A serine on a helix of the target, isochorismatase, sits at the centre of this site, offering both its hydroxyl and its backbone for hydrogen bonds. Around it lie an alanine, several charged side chains and a loop bearing leucines. The binder is a 64-residue minibinder. All structures and outcomes here are computed predictions, with no laboratory measurement behind them.

Target sequence: MRKALLLIDIQKTFRDGSWGGRNNDAAENNASRLLASFREHGDLVIHVQHKSQNPNSRFYVKNEGVGFQDSVLPLDGEQLISKSVNSAFIGTHLQDYLEENGVSTLVIAGLTTPHYVSTTTRMASNLGYKTYLVEDATASFALQNHQGKTFSPQDVQEISLATLHDEFAVIVSTDDVIKHYHQLN

Starting binder sequence: MKLHVDSPEAAVELRRLLRETKAEWERYKNTNEAAAVLNRLYVEARKAGYTGSLRQLAELVDAA

In silico complex, binder last:
Amino acid sequence: MRKALLLIDIQKTFRDGSWGGRNNDAAENNASRLLASFREHGDLVIHVQHKSQNPNSRFYVKNEGVGFQDSVLPLDGEQLISKSVNSAFIGTHLQDYLEENGVSTLVIAGLTTPHYVSTTTRMASNLGYKTYLVEDATASFALQNHQGKTFSPQDVQEISLATLHDEFAVIVSTDDVIKHYHQLN
Amino acid sequence: MKLHVDSPEAAVELRRLLRETKAEWERYKNTNEAAAVLNRLYVEARKAGYTGSLRQLAELVDAA
């Protein structure tokens, strides 16, 4: 049974200062550590890129911010999935690619925990994949609710992980993945 | 030490990449940022014709 690393939306706009404060400043370095581990073991790596046709979006296709951060740049032969909604499975061939390669286990990292990562994680679980979410290779920004109350990045991260734990994913650290690499199937 | 390249031209380019990366590698190689340095080098090395593994590349830059 094969496993794949799914790197969600680790794009330059998330470091351009426009998103405000966040938790887990090391999230991209940890994603890079996961990437190096999967490359060394010869397991599959999938790079998900969010793209928008809306010129006002921070993910607008003509903006430099849509590009991948340098620490996680794709190699030739690694799968690139472009999406325009929260789930990496919607409007893409991600599920077909996973099935064609006999993937049964997903290790998920990326940005941001409450939105793109959560949506893709929940869908992966519903589609029957054994799903690990790497908590310290994800990150959240502050959010304001519909009444104007602001929730800190750490609070957003913690509750987002709580909603995924034991229902949709096994929550792990980067060190857990690296140390127990062969046991993740 | 073998360079693991597909042409003499790739060897020249790989040696250049290793030299250009050496200072950054020395600064970060014992930190959590080491993987980011190697991943970036690996992308450029593969474009230049490097055929080896990531671990072999780390050995090459360390020896550079």

In the starting model, binder helix 2 hydrogen bonds to that serine, S32, through N39 and the backbone of A36. Further along, binder Y42, V43 and R46 meet the target loop carrying L73 and L75. From helix 3, L54 rests against target A36, and R55 forms a salt bridge with target E40. Each trial is built on and compared with the baseline, the best design so far.

## Trial 1: T21S and L54F

Combining T21S in helix 1 with L54F in helix 3 is strongly disfavored by the calculation. T21 has no stable target contact, whereas L54 touches target A36. The variant cannot be placed reliably on the target, and this trial alone cannot assign the loss to either replacement.

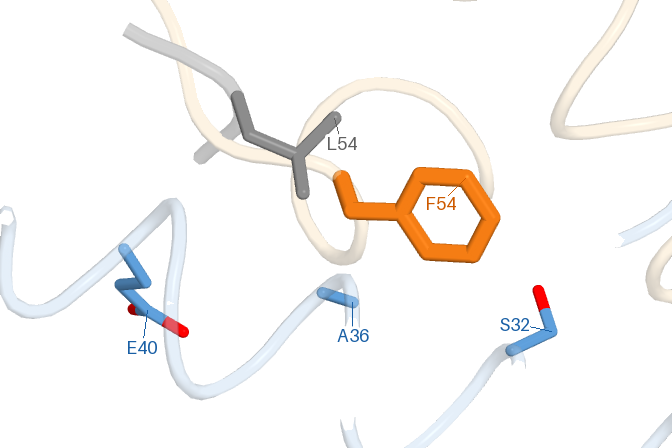
L54F near target S32, A36 and E40, with the old side chain gray, the new one orange and target residues blue. In every panel, a dashed line is a polar contact in that particular model; a bond that most other predictions lack is treated as absent in the text.

## Trial 2: H4Y

The loop replacement H4Y leaves the ranking essentially unchanged. Neither histidine nor tyrosine makes a lasting contact with the target, consistent with a position outside the interface. The baseline keeps H4.

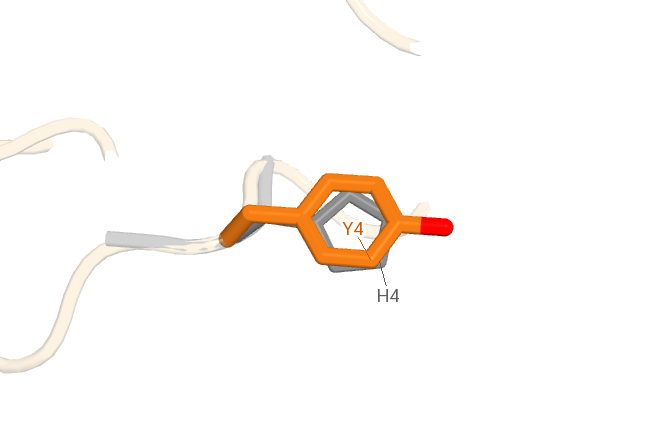
H4Y, with no target residue close enough to draw.

## Trial 3: R46F

With R46F in helix 2, the design ranks far lower. Arginine lies against target L75, while the phenylalanine variant has no dependable bound arrangement. A rigid ring may be a poor substitute for a flexible chain that can cover a leucine while keeping its charged tip in water.

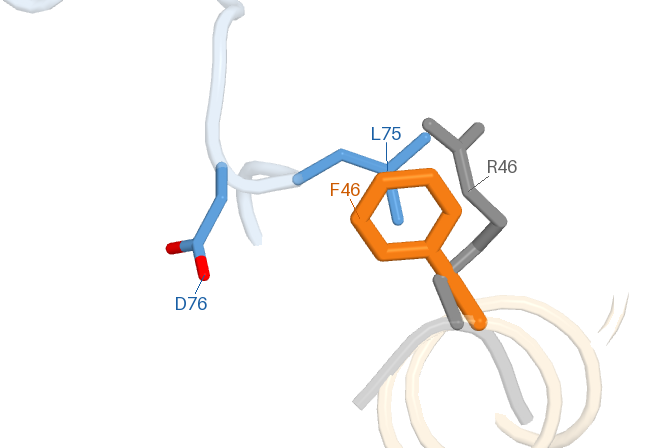
R46F beside target L75 and D76.

## Trial 4: L54N

The predicted effect of L54N is strongly negative. Leucine provides a nonpolar partner for target A36, and with asparagine the binder's placement becomes uncertain. A polar amide probably gains too little from alanine's methyl group to offset its lost hydrogen bonds with water.

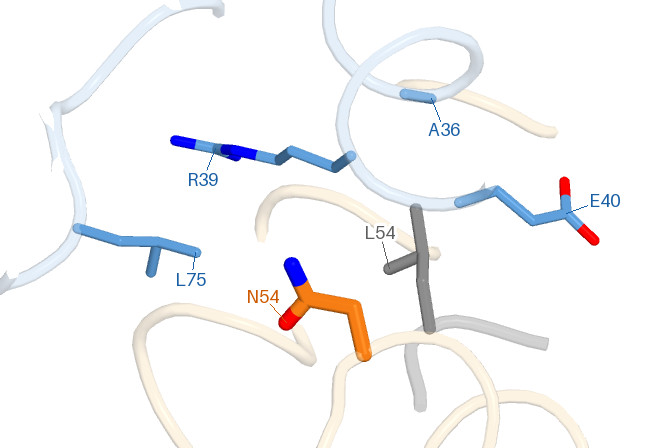
L54N among target A36, R39, E40 and L75.

## Trial 5: D62S

D62S, in helix 3, is favored by the calculation and enters the baseline. The replacement removes a negative charge near the binder's C-terminus, but neither side chain steadily touches the target. The contacts do not explain the gain.

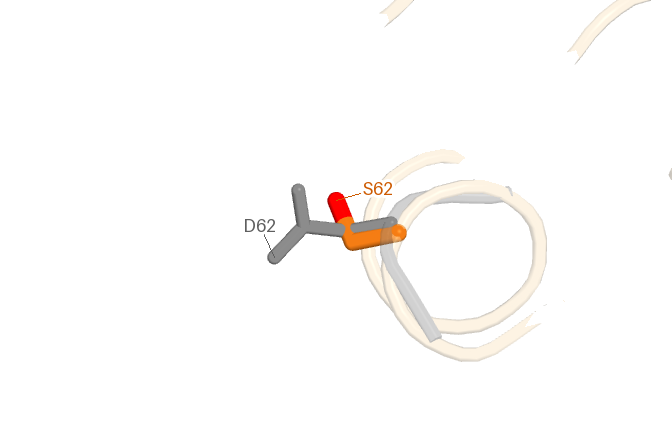
D62S, with no target residue within drawing range.

## Trial 6: L54F

L54F on its own ranks far below the new baseline. Where leucine meets target A36, phenylalanine leaves the complex poorly defined, so this replacement is damaging without T21S. Hydrophobic character alone appears insufficient here, and side-chain shape probably matters too.

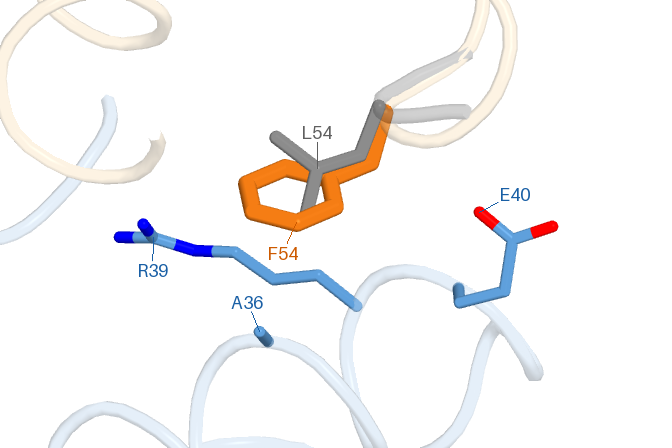
L54F facing target A36, R39 and E40.

## Trial 7: N32Y and A35S

The modelled interaction gets much weaker with N32Y and A35S together. In the baseline, binder loop residue N32 touches target R33, and A35 in helix 2 fits against target S32 and R33. No reliable complex emerges for the variant. Either a bulky ring or an added hydroxyl could disturb this close approach, but their effects are not separated.

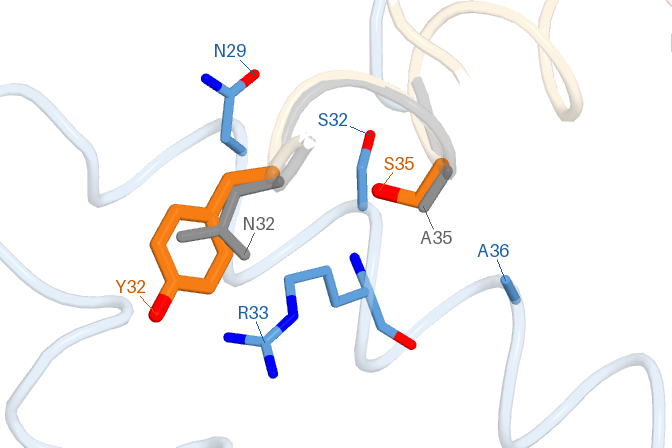
A35S and N32Y laid onto the earlier design's pose, with target N29, S32, R33 and A36.

## Trial 8: L54I

L54I ranks higher and is carried forward alongside D62S. Leucine contacts only target A36, whereas isoleucine also reaches target R39 and E40. Moving the branch closer to the backbone seems to fit the same nonpolar volume better against the carbon portions of these charged residues. The gain comes even though binder V43 loses its contact with target L75.

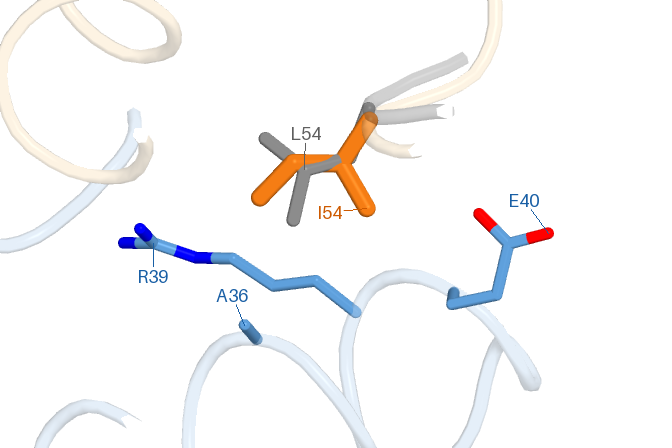
L54I against target A36, R39 and E40.

## Trial 9: V43I

The calculation strongly disfavors V43I in helix 2. Valine sits against target L73, and the isoleucine variant cannot be positioned with confidence. Since the replacement adds just one methylene group, the result suggests little spare room beside the target loop.

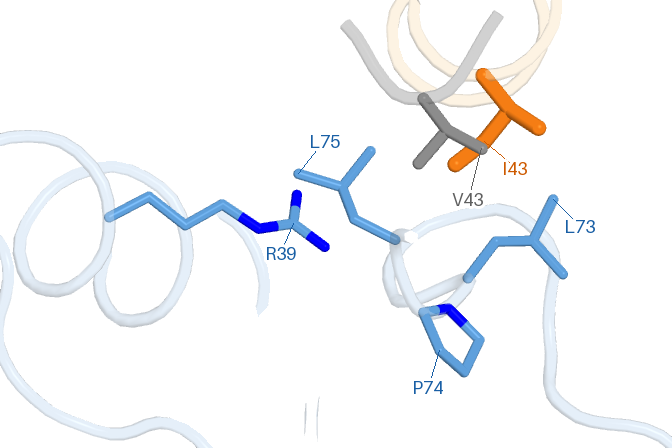
V43I near target R39, L73, P74 and L75.

## Trial 10: N32D

N32D has a negative predicted effect. Asparagine in this binder loop only grazes target A26, N29, N30 and R33, and aspartate retains faint contact with N29 and R33. The new charge forms no salt bridge with that arginine, though such marginal contacts offer little explanation for the decline.

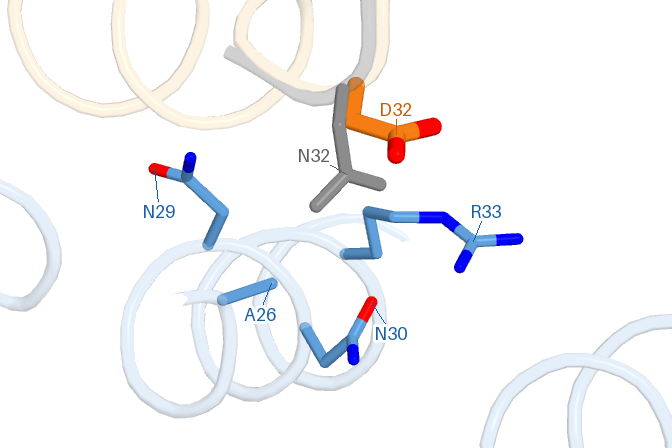
N32D with target A26, N29, N30 and R33.

## Trial 11: N39V

N39V in helix 2 makes the modelled interaction much weaker. Asparagine hydrogen bonds to the backbone and side chain of target S32 and to target R39, while nestling against target L35 and A36. Valine's side chain cannot make these bonds, which plausibly explains why the variant lacks a well-defined placement.

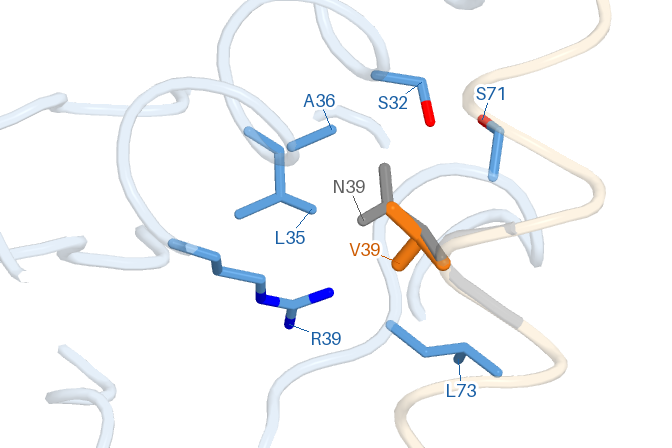
N39V laid onto the earlier design's pose, with target S32, L35, A36, R39, S71 and L73.

## Trial 12: E33G and V61I

E33G in helix 2 and V61I in helix 3 are jointly favored, and both join the baseline. Binder position 33 only brushes target N29 before and after, position 61 has no persistent target contact, and binder R40 loses its contact with target D70. These observations do not account for the improvement, and neither replacement can be credited alone.

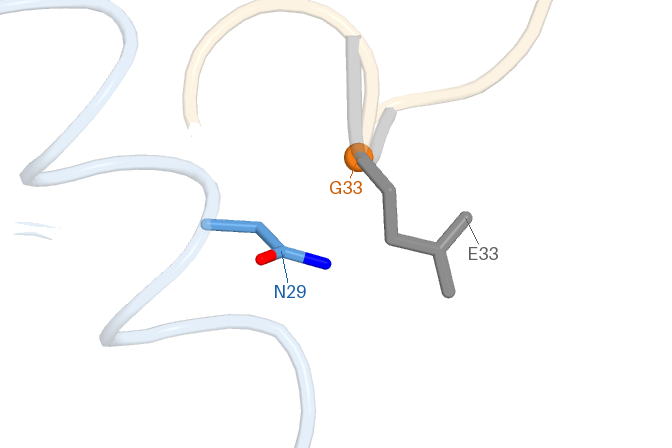
E33G beside target N29.

## Trial 13: I54V

The design ranks lower with I54V. Valine keeps the contact with target A36 but no longer reaches target R39 or E40, suggesting that isoleucine's extra carbon is useful. Contacts also shift elsewhere: binder A35 leaves target S32 and R33 for N29, giving up its backbone hydrogen bond, while binder N32 engages target D25 and A26.

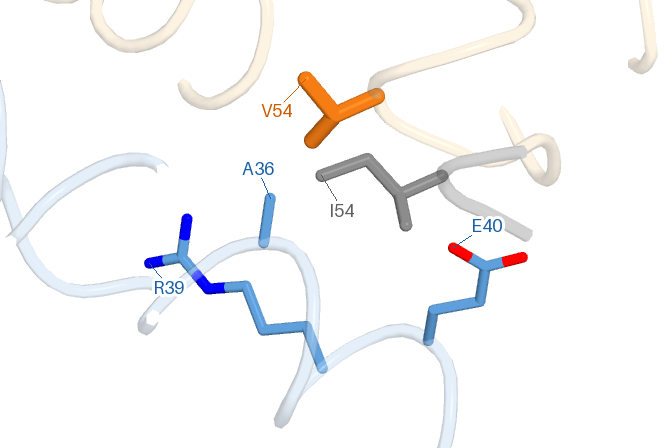
I54V alongside target A36, R39 and E40.

## Trial 14: N32L and G33S

Together, N32L and G33S are disfavored by the calculation. Leucine settles against target D25, A26 and N29, where asparagine makes only glancing contacts, and the new serine has no steady partner. Binder A36 and N39 gain contacts with target D70, but binder A35 again trades target S32 and R33 for N29. The added contacts may not repay those lost at the centre, although the responsible replacement is unresolved.

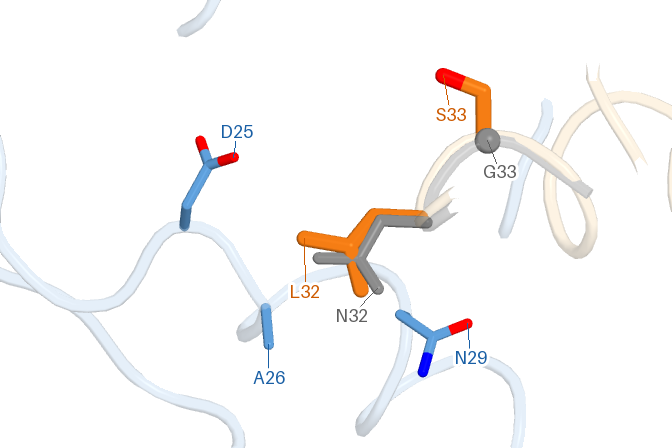
N32L and G33S with target D25, A26 and N29, the old binder laid onto the new pose.

## Trial 15: I54Y and R55H

The predicted effect of I54Y with R55H is negative. Tyrosine preserves contact with target A36, R39 and E40 and adds a hydrogen bond to R39, so a ring can be accommodated here. Histidine loses all of arginine's interactions with target E40, including the salt bridge, and binder A36 loses its backbone hydrogen bond to target S32. The missing charge pair is a plausible cause, but R55H is not tested alone.

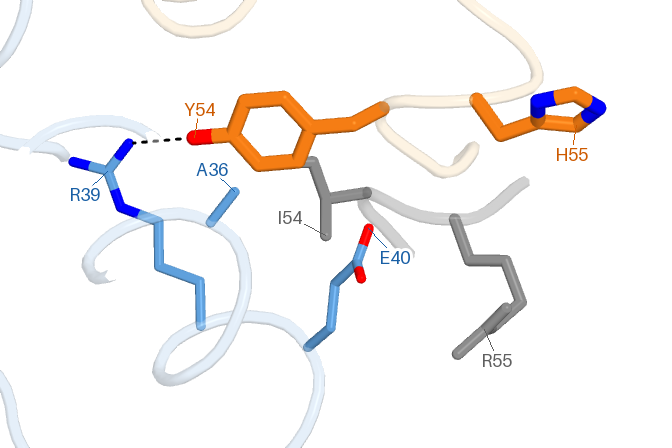
I54Y and R55H near target A36, R39 and E40.

## Trial 16: A35L

A35L in helix 2 ranks far lower. Alanine fits against target S32 and R33 and makes a backbone hydrogen bond to S32, whereas leucine merely touches that serine. Binder A36 and N39 also lose their hydrogen bonds to it and gain contacts with target D70. The larger side chain appears to push helix 2 out of position.

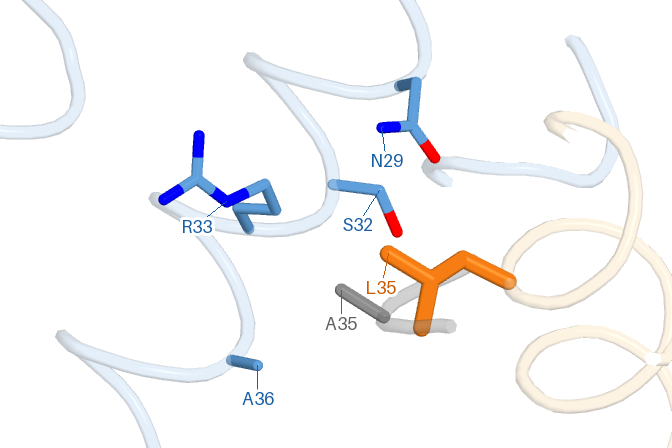
A35L among target N29, S32, R33 and A36.

## The resulting design

The best design carries E33G, L54I, V61I and D62S. It ranks far above the starting binder, and its interface is predicted with confidence.

Final binder sequence: MKLHVDSPEAAVELRRLLRETKAEWERYKNTNGAAAVLNRLYVEARKAGYTGSIRQLAELISAA

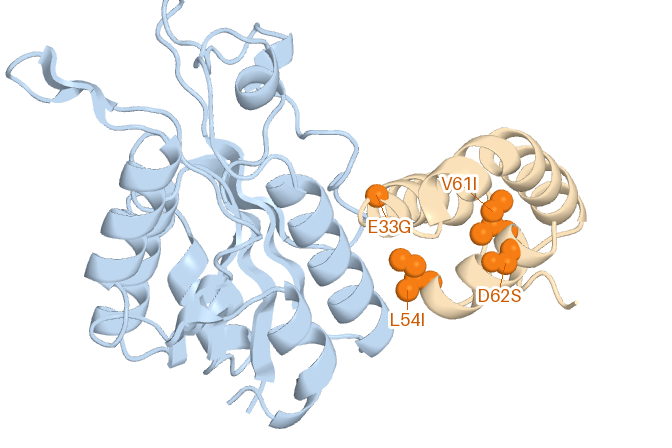
The final complex, with the target pale blue, the binder pale orange and side chains that differ from the start as orange spheres.

## What the predictions favor

The predictions favor a binder helix held close to target S32. Alanines at binder positions 35 and 36 make backbone hydrogen bonds to it, and asparagine at 39 bonds to both S32 and target R39. Beside the target loop, compact V43 meets L73, while aromatic Y42, which is never varied, and flexible R46 cover L75. On helix 3, isoleucine is the best residue tried at 54, spanning target A36, R39 and E40, and arginine at 55 complements the charge of E40.

The clearest replacements to avoid are leucine at 35, valine at 39, isoleucine at 43, phenylalanine at 46, and phenylalanine or asparagine at 54. Every variant that replaces binder N32 also ranks lower. Extra peripheral contacts are disfavored whenever they come with a loss of hydrogen bonding to target S32.